A helical minibinder against a DUF1492 domain protein

The target was a DUF1492 domain-containing protein from Phascolarctobacterium faecium: MTIEEIKAKLKRYRFIAGEISDLLDERERLRSLAEKIIPSLSFAPVHGANTDKMAPVIANLIEVERYIEKRSKELLRARVEAEQLIDRLSDERHRAVLKSYYFSRRNWQDVADALHYDKRSVLRFHGWALLEMVKMS

The starting binder had 93 residues: SSRELARELDRVPEEADRVVARYAEVVAAAPGADQDGEVARLLSSGASSLDWLEYLLEFYEQTGDPRIAAGIVELLVLLERGIDSILRETFSS

Predicted starting complex, target first:
């Protein structure tokens, strides 16, 4: 595998996690809207008027939930693939840098802070880890 | 671990099945319910919670029964709780 192919495999988890975060925000908005409408349904037995408001909201919720379920399964697969690559590395510092970055939403400074390294060392460990993965593939 | 995550995802359907069974009873009791035997088909086939949600939405659109709308939202909340718990643990680790 090339460096770019390895980075793509490592980034996949992080990318899917970001998509799920966006979907969770949309779901919360739609659920809040649905919960406001449901009390109105209890007081308004007239068929049609409340159904017209509620049905589109529920349809969107079902669609968003379908995407979240699909991406959650893909997140698990991406995690396993990334862990398989990372766990082959012999250096514990390299493994820690990759896990701290690719399995979170951290930027490189936050990784450095969490692991108690300076940022330059974190970036060096990342580069060495990628080169080792290329040689192993 | 990835095994723990997979087990958590499997747990979500059991809670959803209880909600679905309750609302299948409501649908079956309603006038005009299940004219094409769709409820029996969904129960016997092991249909997913999302397949049930699509059916319940169609039934809600036809009847306007607020118990069905409330059930759909309750089922969504149950599905969300399991997935959210697993995702929250994964994002925080």
């Amino acid at each position: 595998m090339t460096i770019e192919e390895i980075k793509a495999k490592l980034k996949r988890y992080r990318f899917i996690a970001g998509e799920i975060s966006d979907l969770l925000d949309e779901r919360e908005r739609l659920r809040s809207l649905a919960e406001k409408i449901i009390p109105s349904l209890s007081f308004a037995p007239v068929h049609g008027a409340n159904t017209d408001k509620m049905a589109p909201v529920i349809a969107n919720l079902i669609e968003v939930e379908r995407y979240i379920e699909k991406r959650s399964k893909e997140l698990l697969r991406a995690r396993v693939e990334a862990e398989q690559l990372i766990d082959r590395l012999s250096d514990e510092r390299h493994r820690a840098v990759l896990k701290s970055y690719y399995f979170s939403r951290r930027n490189w400074q936050d990784v450095a802070d969490a692991l108690h390294y300076d940022k330059r060392s974190v970036l060096r460990f990342h580069g060495w880890a990628l080169l080792e993965m290329v040689k192993m593939s | 671990s990835s095994r723990e995550l997979a087990r958590e995802l499997d747990r979500v359907p059991e809670e959803a099945d209880r909600v679905v069974a309750r609302y299948a009873e409501v649908v079956a009791a309603a006038p005009g319910a299940d004219q094409d035997g769709e409820v029996a088909r969904l129960l016997s086939s092991g249909a997913s919670s999302l397949d049930w949600l699509e059916y319940l939405l169609e039934f809600y659109e036809q009847t306007g029964d607020p118990r069905i709308a409330a059930g759909i939202v309750e089922l969504l909340v149950l599905l969300e709780r399991g997935i959210d718990s697993i995702l929250r643990e994964t994002f925080s680790s």

The site ran along the target's helices. Binder helix 3 lay over a mostly nonpolar patch around target A55, I58 and I62. Helix 4 faced target R27 and R31 and continued toward Y13, I20 and L75, while helix 1 met target L76. All structures and binding outcomes here were computed, and nothing was measured. Each trial made replacements in the best binder so far, called the parent.

The first trial was T90V, near the end of helix 4, where the threonine rested against target Y13 and L75. Carrying T90V, the binder was predicted to bind far better than the parent. Valine held both contacts and added target L76. Exchanging a hydroxyl for a methyl probably suited these nonpolar surroundings while preserving the branched shape. T90V was carried forward.

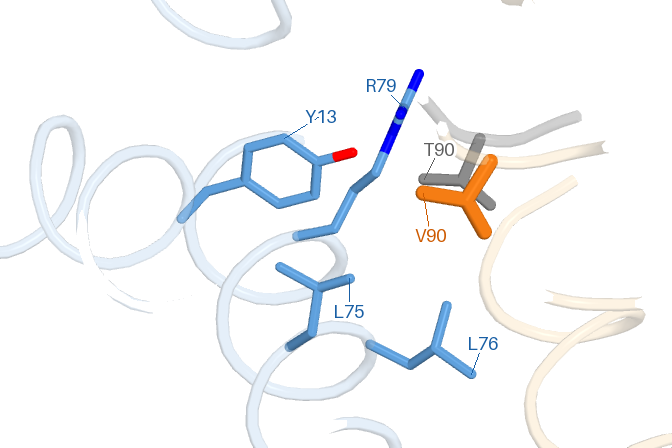
T90V beside target Y13, L75, L76 and R79, with the old side chain gray, the new one orange and target residues blue. Dashes in these pictures mark polar contacts in a single prediction; a bond that most other predictions lack is treated as absent in the text.

In L50E/L87F, the helix 3 leucine had lain against target E65, R66 and E69, and the helix 4 leucine against target I20, L24 and S72. Where these replacements were made, predicted affinity fell steeply, and the parent stayed. The variant could not be placed reliably on the target. Charge repulsion at position 50 or crowding at 87 could have been responsible.

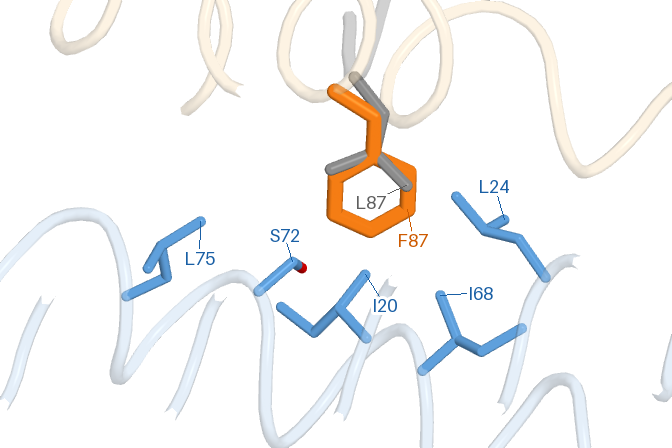
L87F with target I20, L24, I68, S72 and L75.

A70R/D84S changed two helix 4 residues. A70 had no steady target contact, while D84 formed a salt bridge with target R27. One would expect this variant to bind more weakly than the parent, and it was dropped. The binder adopted a different pose, with neither new residue steadily engaged. Losing the salt bridge was a plausible cause, though the replacements were not separated.

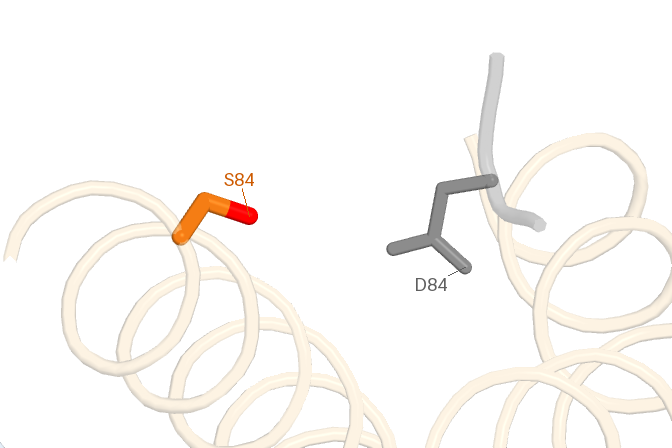
D84S, with the old binder laid onto the new pose and no target residue near enough to draw.

A69P replaced an alanine early in helix 4 that grazed target M54. Set against the parent, its computed binding was inferior, so alanine stayed. The pose changed and proline made no lasting contact. Lacking a backbone NH, proline may have distorted the helix.

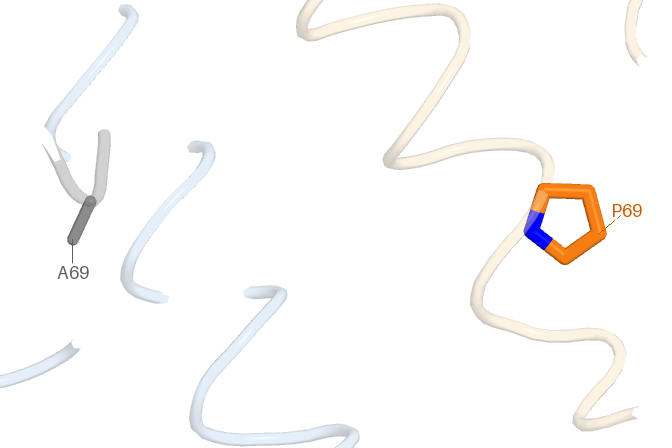
A69P, with the old binder overlaid on the new pose and no target residue in range.

The next trial was E80P, in the middle of helix 4. The glutamate lay against target R27 and E65, close to the latter's like charge, and formed a salt bridge with target R31. The replacement hurt predicted binding and was discarded. Proline still touched R27, but the bridge vanished and the pose shifted. Both the lost charge and strain in the helix probably contributed.

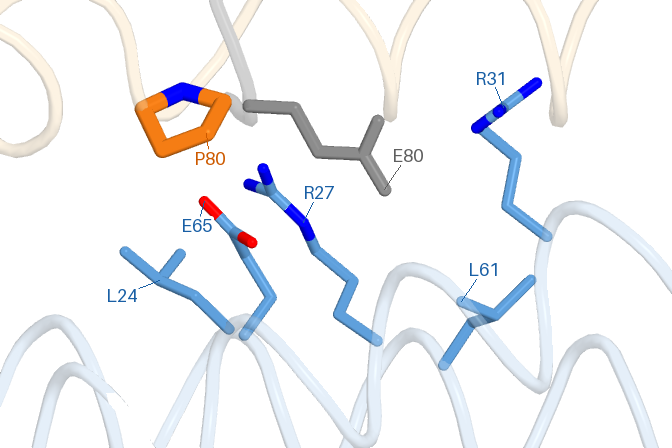
E80P among target L24, R27, R31, L61 and E65.

L5F/L9R altered helix 1, where L5 leaned on target L76 and L9 brushed target S72, K73 and L76. What the pair did to predicted binding was leave it about as it was, and the parent was retained. Neither new side chain held the target, but binder I83 gained contact with target E65 and I68, perhaps offsetting the loss.

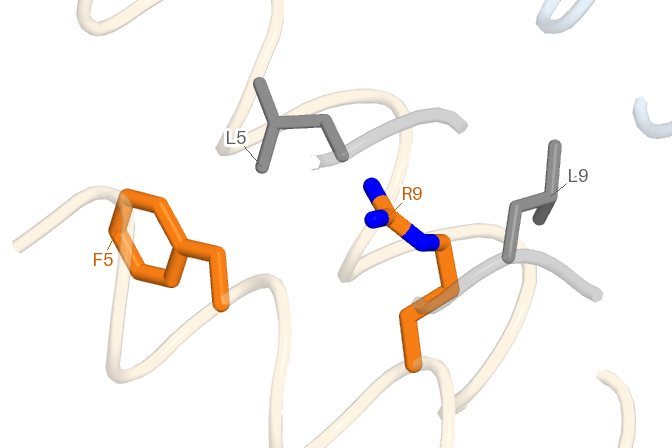
L5F/L9R, with the old binder laid onto the new pose and no target residue close enough to show.

In A6K/L57E, A6 in helix 1 had only skimmed target L76, whereas L57 in helix 3 sat among target A55, I58, A59 and I62. With these replacements, the binder was modelled to bind worse than the parent, which stayed. Lysine made no steady contact, and glutamate retained all but A55. Putting a carboxylate against a nonpolar patch was the likelier cost, although A6K could not be excluded.

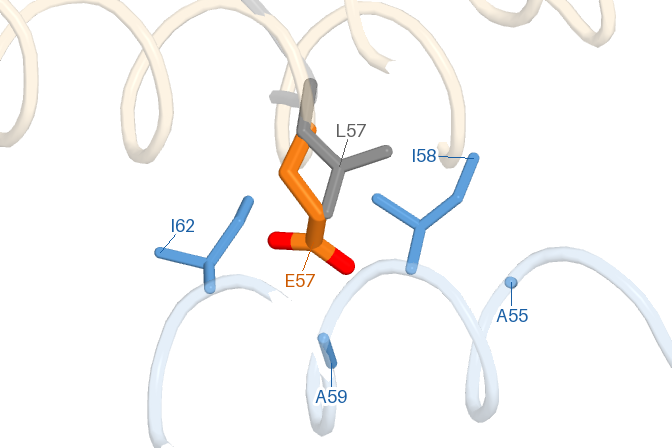
L57E facing target A55, I58, A59 and I62.

I86V shortened a helix 4 residue that lightly touched target L76. With this replacement, predicted affinity climbed. Valine touched L76 just as lightly. Elsewhere, binder E54 met target I62, and binder E80 no longer pressed on target E65, though the like charges remained close. The contacts offered no clear explanation for the gain. I86V joined the parent.

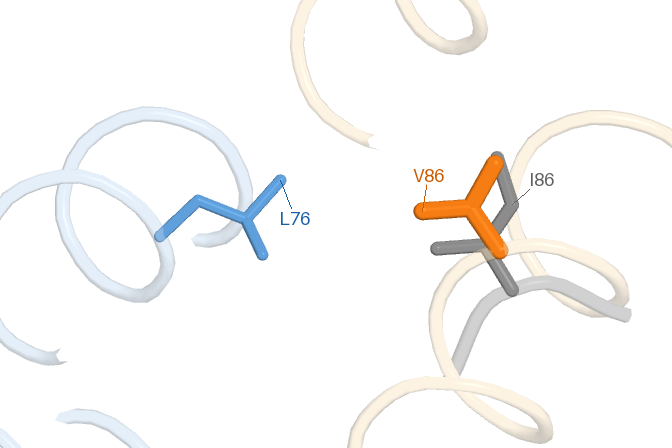
I86V next to target L76.

L9F/E80R came next. L9 now nestled against target S72, K73 and L76, and E80 formed salt bridges with both target R27 and R31. One would expect the variant to bind far more weakly than the parent, and it was not kept. The pose shifted and both positions lost hold of the target. An arginine facing two arginines was the natural suspect, but this trial alone could not assign the loss.

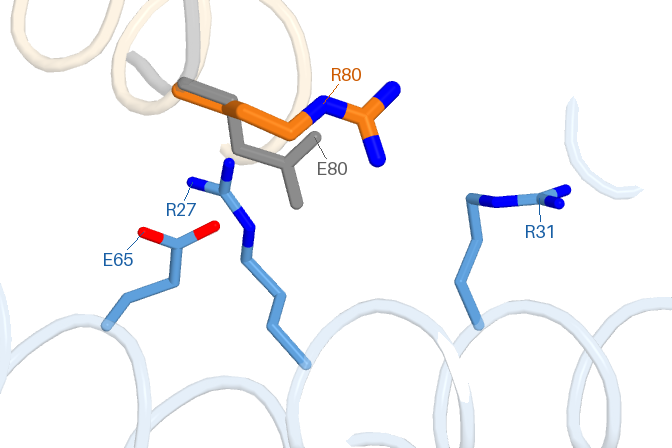
E80R with target R27, R31 and E65.

V77E replaced a helix 4 valine that had no steady target contact. Compared with the parent, its predicted binding proved far inferior, so valine remained. Glutamate made no steady contact either, yet the binder took a different pose. Direct contacts did not explain this, though added charge might have disturbed the seating of helix 4.

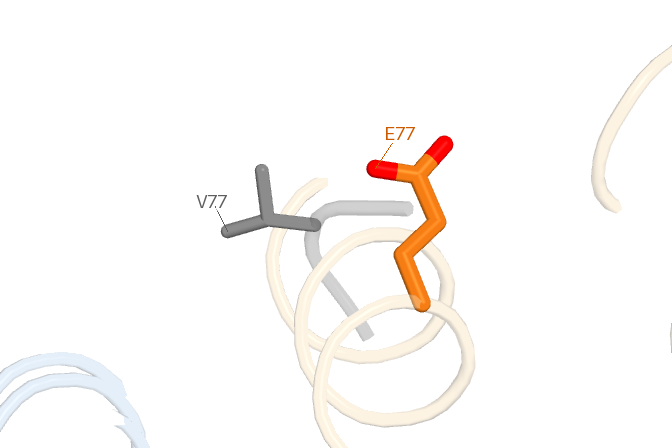
V77E, with the old binder superposed on the new pose and no target residue near enough to draw.

A70R/V73L enlarged two residues early in helix 4. A70 had no lasting contact, and V73 rested on target I38. The pair helped predicted binding, and both were carried forward. Arginine made a hydrogen bond to target S42, while leucine spread across target A34, I38 and M54. Longer side chains apparently reached more of this end of the site, though their shares of the gain were unknown. The result also pointed toward D84S as the trouble in A70R/D84S.

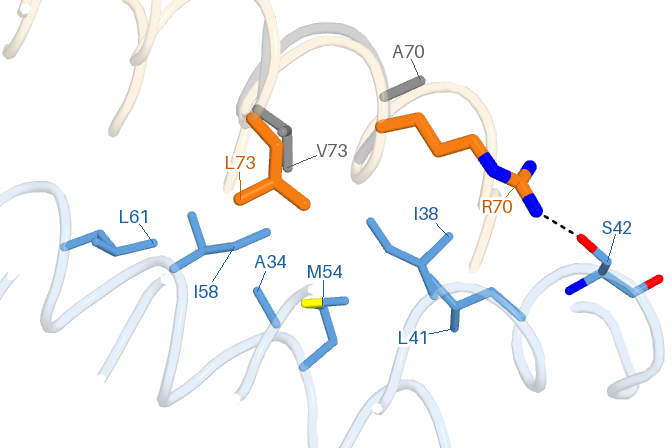
A70R/V73L with target A34, I38, L41, S42, M54, I58 and L61.

In E61R/L79V, E61 in helix 3 had lain against target A55, and L79 in helix 4 had grazed target E65. Their predicted effect was to leave binding essentially unchanged, and the parent stayed. Arginine brushed target A55 and A59, and valine still skimmed E65. E61 had no salt bridge to lose, which may explain why reversing its charge was tolerated.

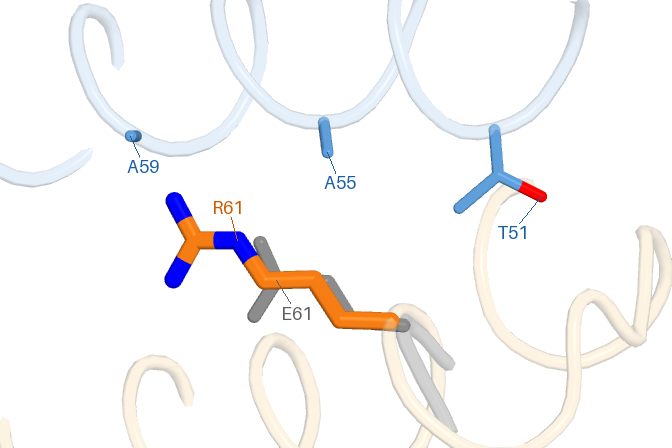
E61R near target T51, A55 and A59.

P13I/L50G replaced a helix 1 proline with no steady target contact and a helix 3 leucine that lay on target I62, E65 and R66. Carrying both, the binder was predicted to bind better than the parent, and both were adopted. Isoleucine settled against target E69 and K73, while glycine only brushed target I62 and R66. Binder Y60 also gained target I58. The new contacts, a more regular helix 1 or extra room at position 50 could each have contributed.

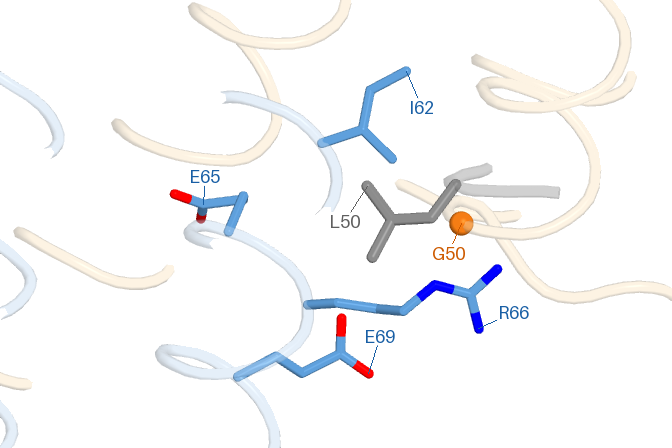
L50G beside target I62, E65, R66 and E69.

L9F was then tried alone, replacing the leucine against target S72, K73 and L76. Where it was made, computed affinity was preserved, and leucine was retained. The ring kept those contacts and added target E69, but binder A6 lost target L76, possibly an even trade. This implicated E80R in the earlier L9F/E80R result, although the parent had since changed.

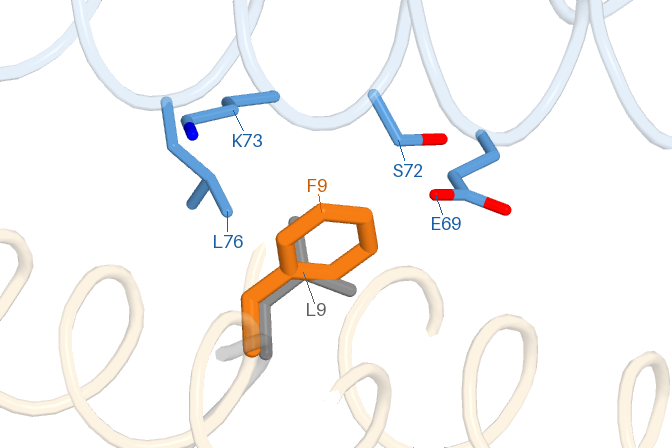
L9F against target E69, S72, K73 and L76.

G64L changed the loop between helices 3 and 4, where glycine passed close to target V46, H47 and T51. One would expect this variant to bind about as tightly as the parent, which stayed. Leucine found no steady contact, and binder Y60 lost target T51 and I58. The extra bulk seemed to buy nothing.

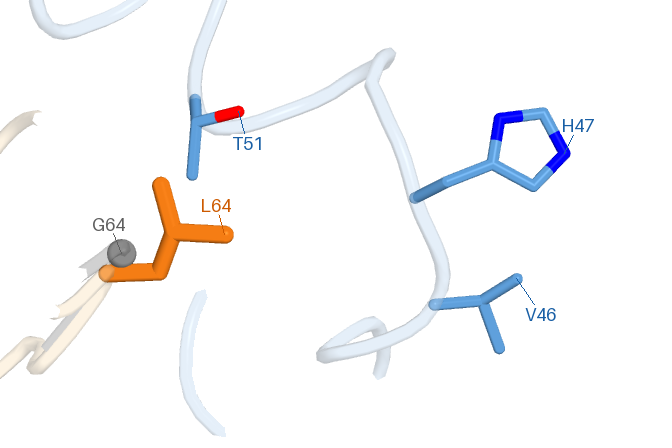
G64L near target V46, H47 and T51.

R70L/L73V replaced the arginine hydrogen-bonded to target S42 and the leucine lying on target A34 and I38. Against the parent, predicted binding was practically indistinguishable, and neither replacement was kept. L70 now covered target I38, while V73 only grazed target M54. Nonpolar contact from position 70 may have compensated for what was lost, so the hydrogen bond appeared dispensable.

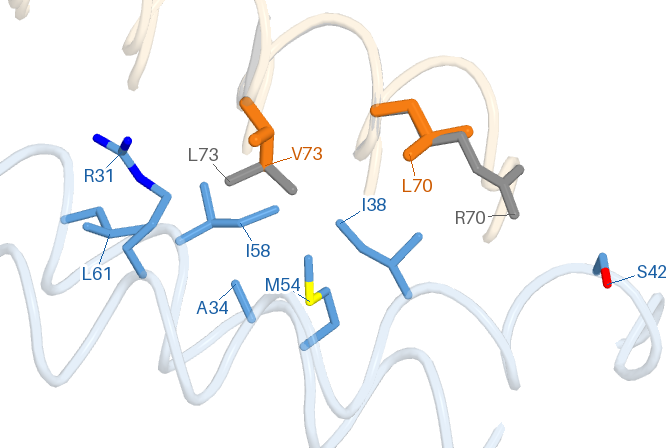
R70L/L73V with target R31, A34, I38, S42, M54, I58 and L61.

The next trial was I13N/E80R. I13 had rested on target E69 and K73, and E80 had paired with target R27 and R31. These replacements hurt predicted binding badly and were discarded. Asparagine lost the contacts, R80 sat close to both positive target side chains, and helix 1 lost its hold on target L76, V80 and E83. Repulsion was a likely cause, consistent with the earlier E80R variant, though I13N may have added to it.

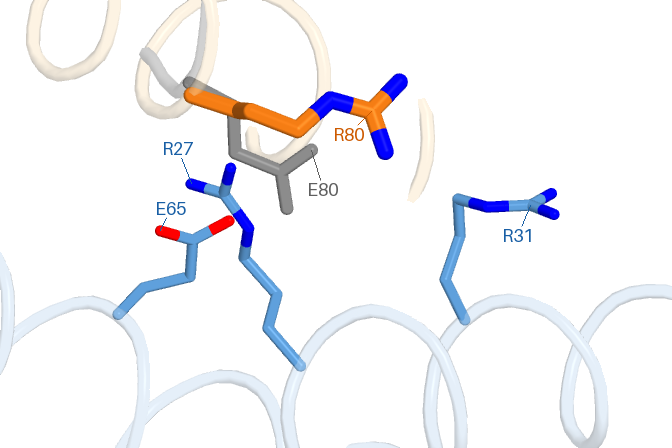
E80R facing target R27, R31 and E65.

G64T/I83F changed the loop glycine that skimmed target V46, H47 and T51, and a helix 4 isoleucine lying against target E69. Their predicted effect was to weaken binding greatly, and the parent stayed. No reliable arrangement of the complex emerged. Since position 64 had accepted leucine, crowding by the ring at 83 seemed likelier, but branched threonine could also have strained the loop.

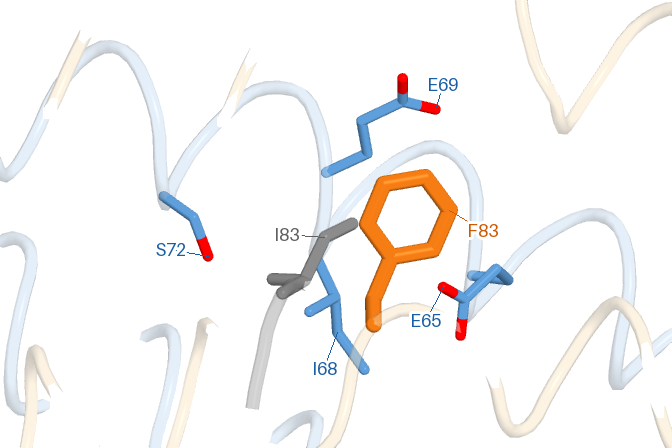
I83F with target E65, I68, E69 and S72.

R70A restored the starting alanine in place of the arginine bonded to target S42. Carrying R70A, the binder was predicted to bind far worse than the parent, so arginine stayed. Alanine only brushed target I38, and distant helix 1 contacts with target L76, V80 and E83 disappeared. Given that leucine had served here alongside V73, this parent seemed to need a side chain long enough to engage the target, whether polar or nonpolar.

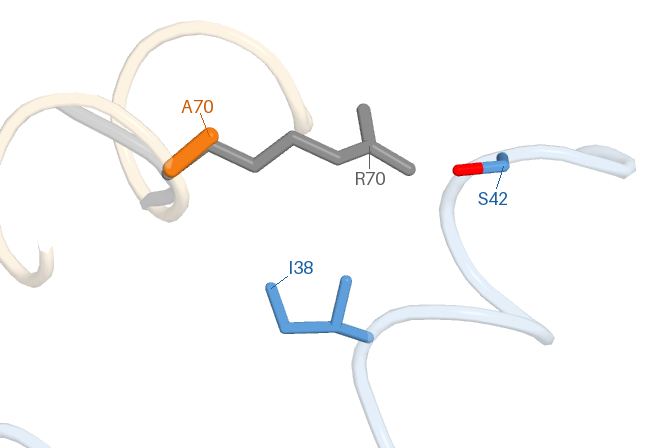
R70A beside target I38 and S42.

The best design overall carried P13I/L50G/A70R/V73L/I86V/T90V. It had a confidently modelled interface and was predicted to bind far better than the start: SSRELARELDRVIEEADRVVARYAEVVAAAPGADQDGEVARLLSSGASSGDWLEYLLEFYEQTGDPRIARGILELLVLLERGIDSVLREVFSS

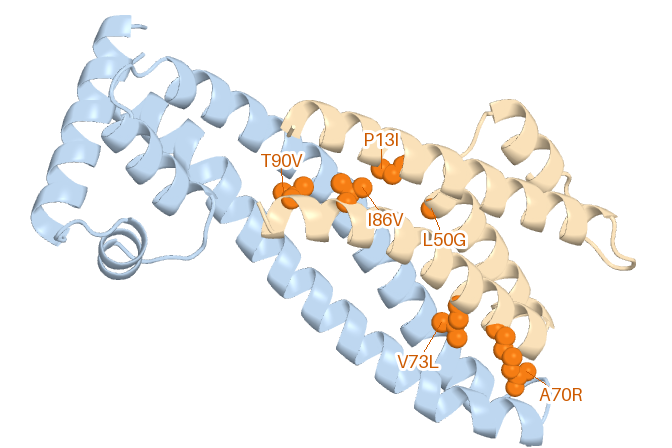
The final complex, with the target pale blue, the binder pale orange and side chains differing from the start as orange spheres.

The predictions favored a long, largely nonpolar binding face with acidic residues opposite the target's arginines. Binder L53, L57, Y60 and I72 covered the patch around target A55, I58 and I62. Binder E80 and D84 supplied negative charge to target R27, with E80 also reaching R31. One end of helix 4 did best with a long side chain at 70, reaching target S42 or I38, supported in the final design by L73. The other end favored valine over threonine at 90, against target Y13 and L76, and valine over isoleucine at 86. In helix 1, nonpolar residues at 9 and 13 lay along the target stretch from E69 to L76, and position 9 accepted either leucine or phenylalanine.

The predictions argued against proline at binder positions 69 and 80, glutamate at 77, and alanine at 70 in the final background. On evidence from paired replacements only, they also discouraged arginine at 80, removing the acid at 84, glutamate at 50 or 57, and phenylalanine at 83 or 87.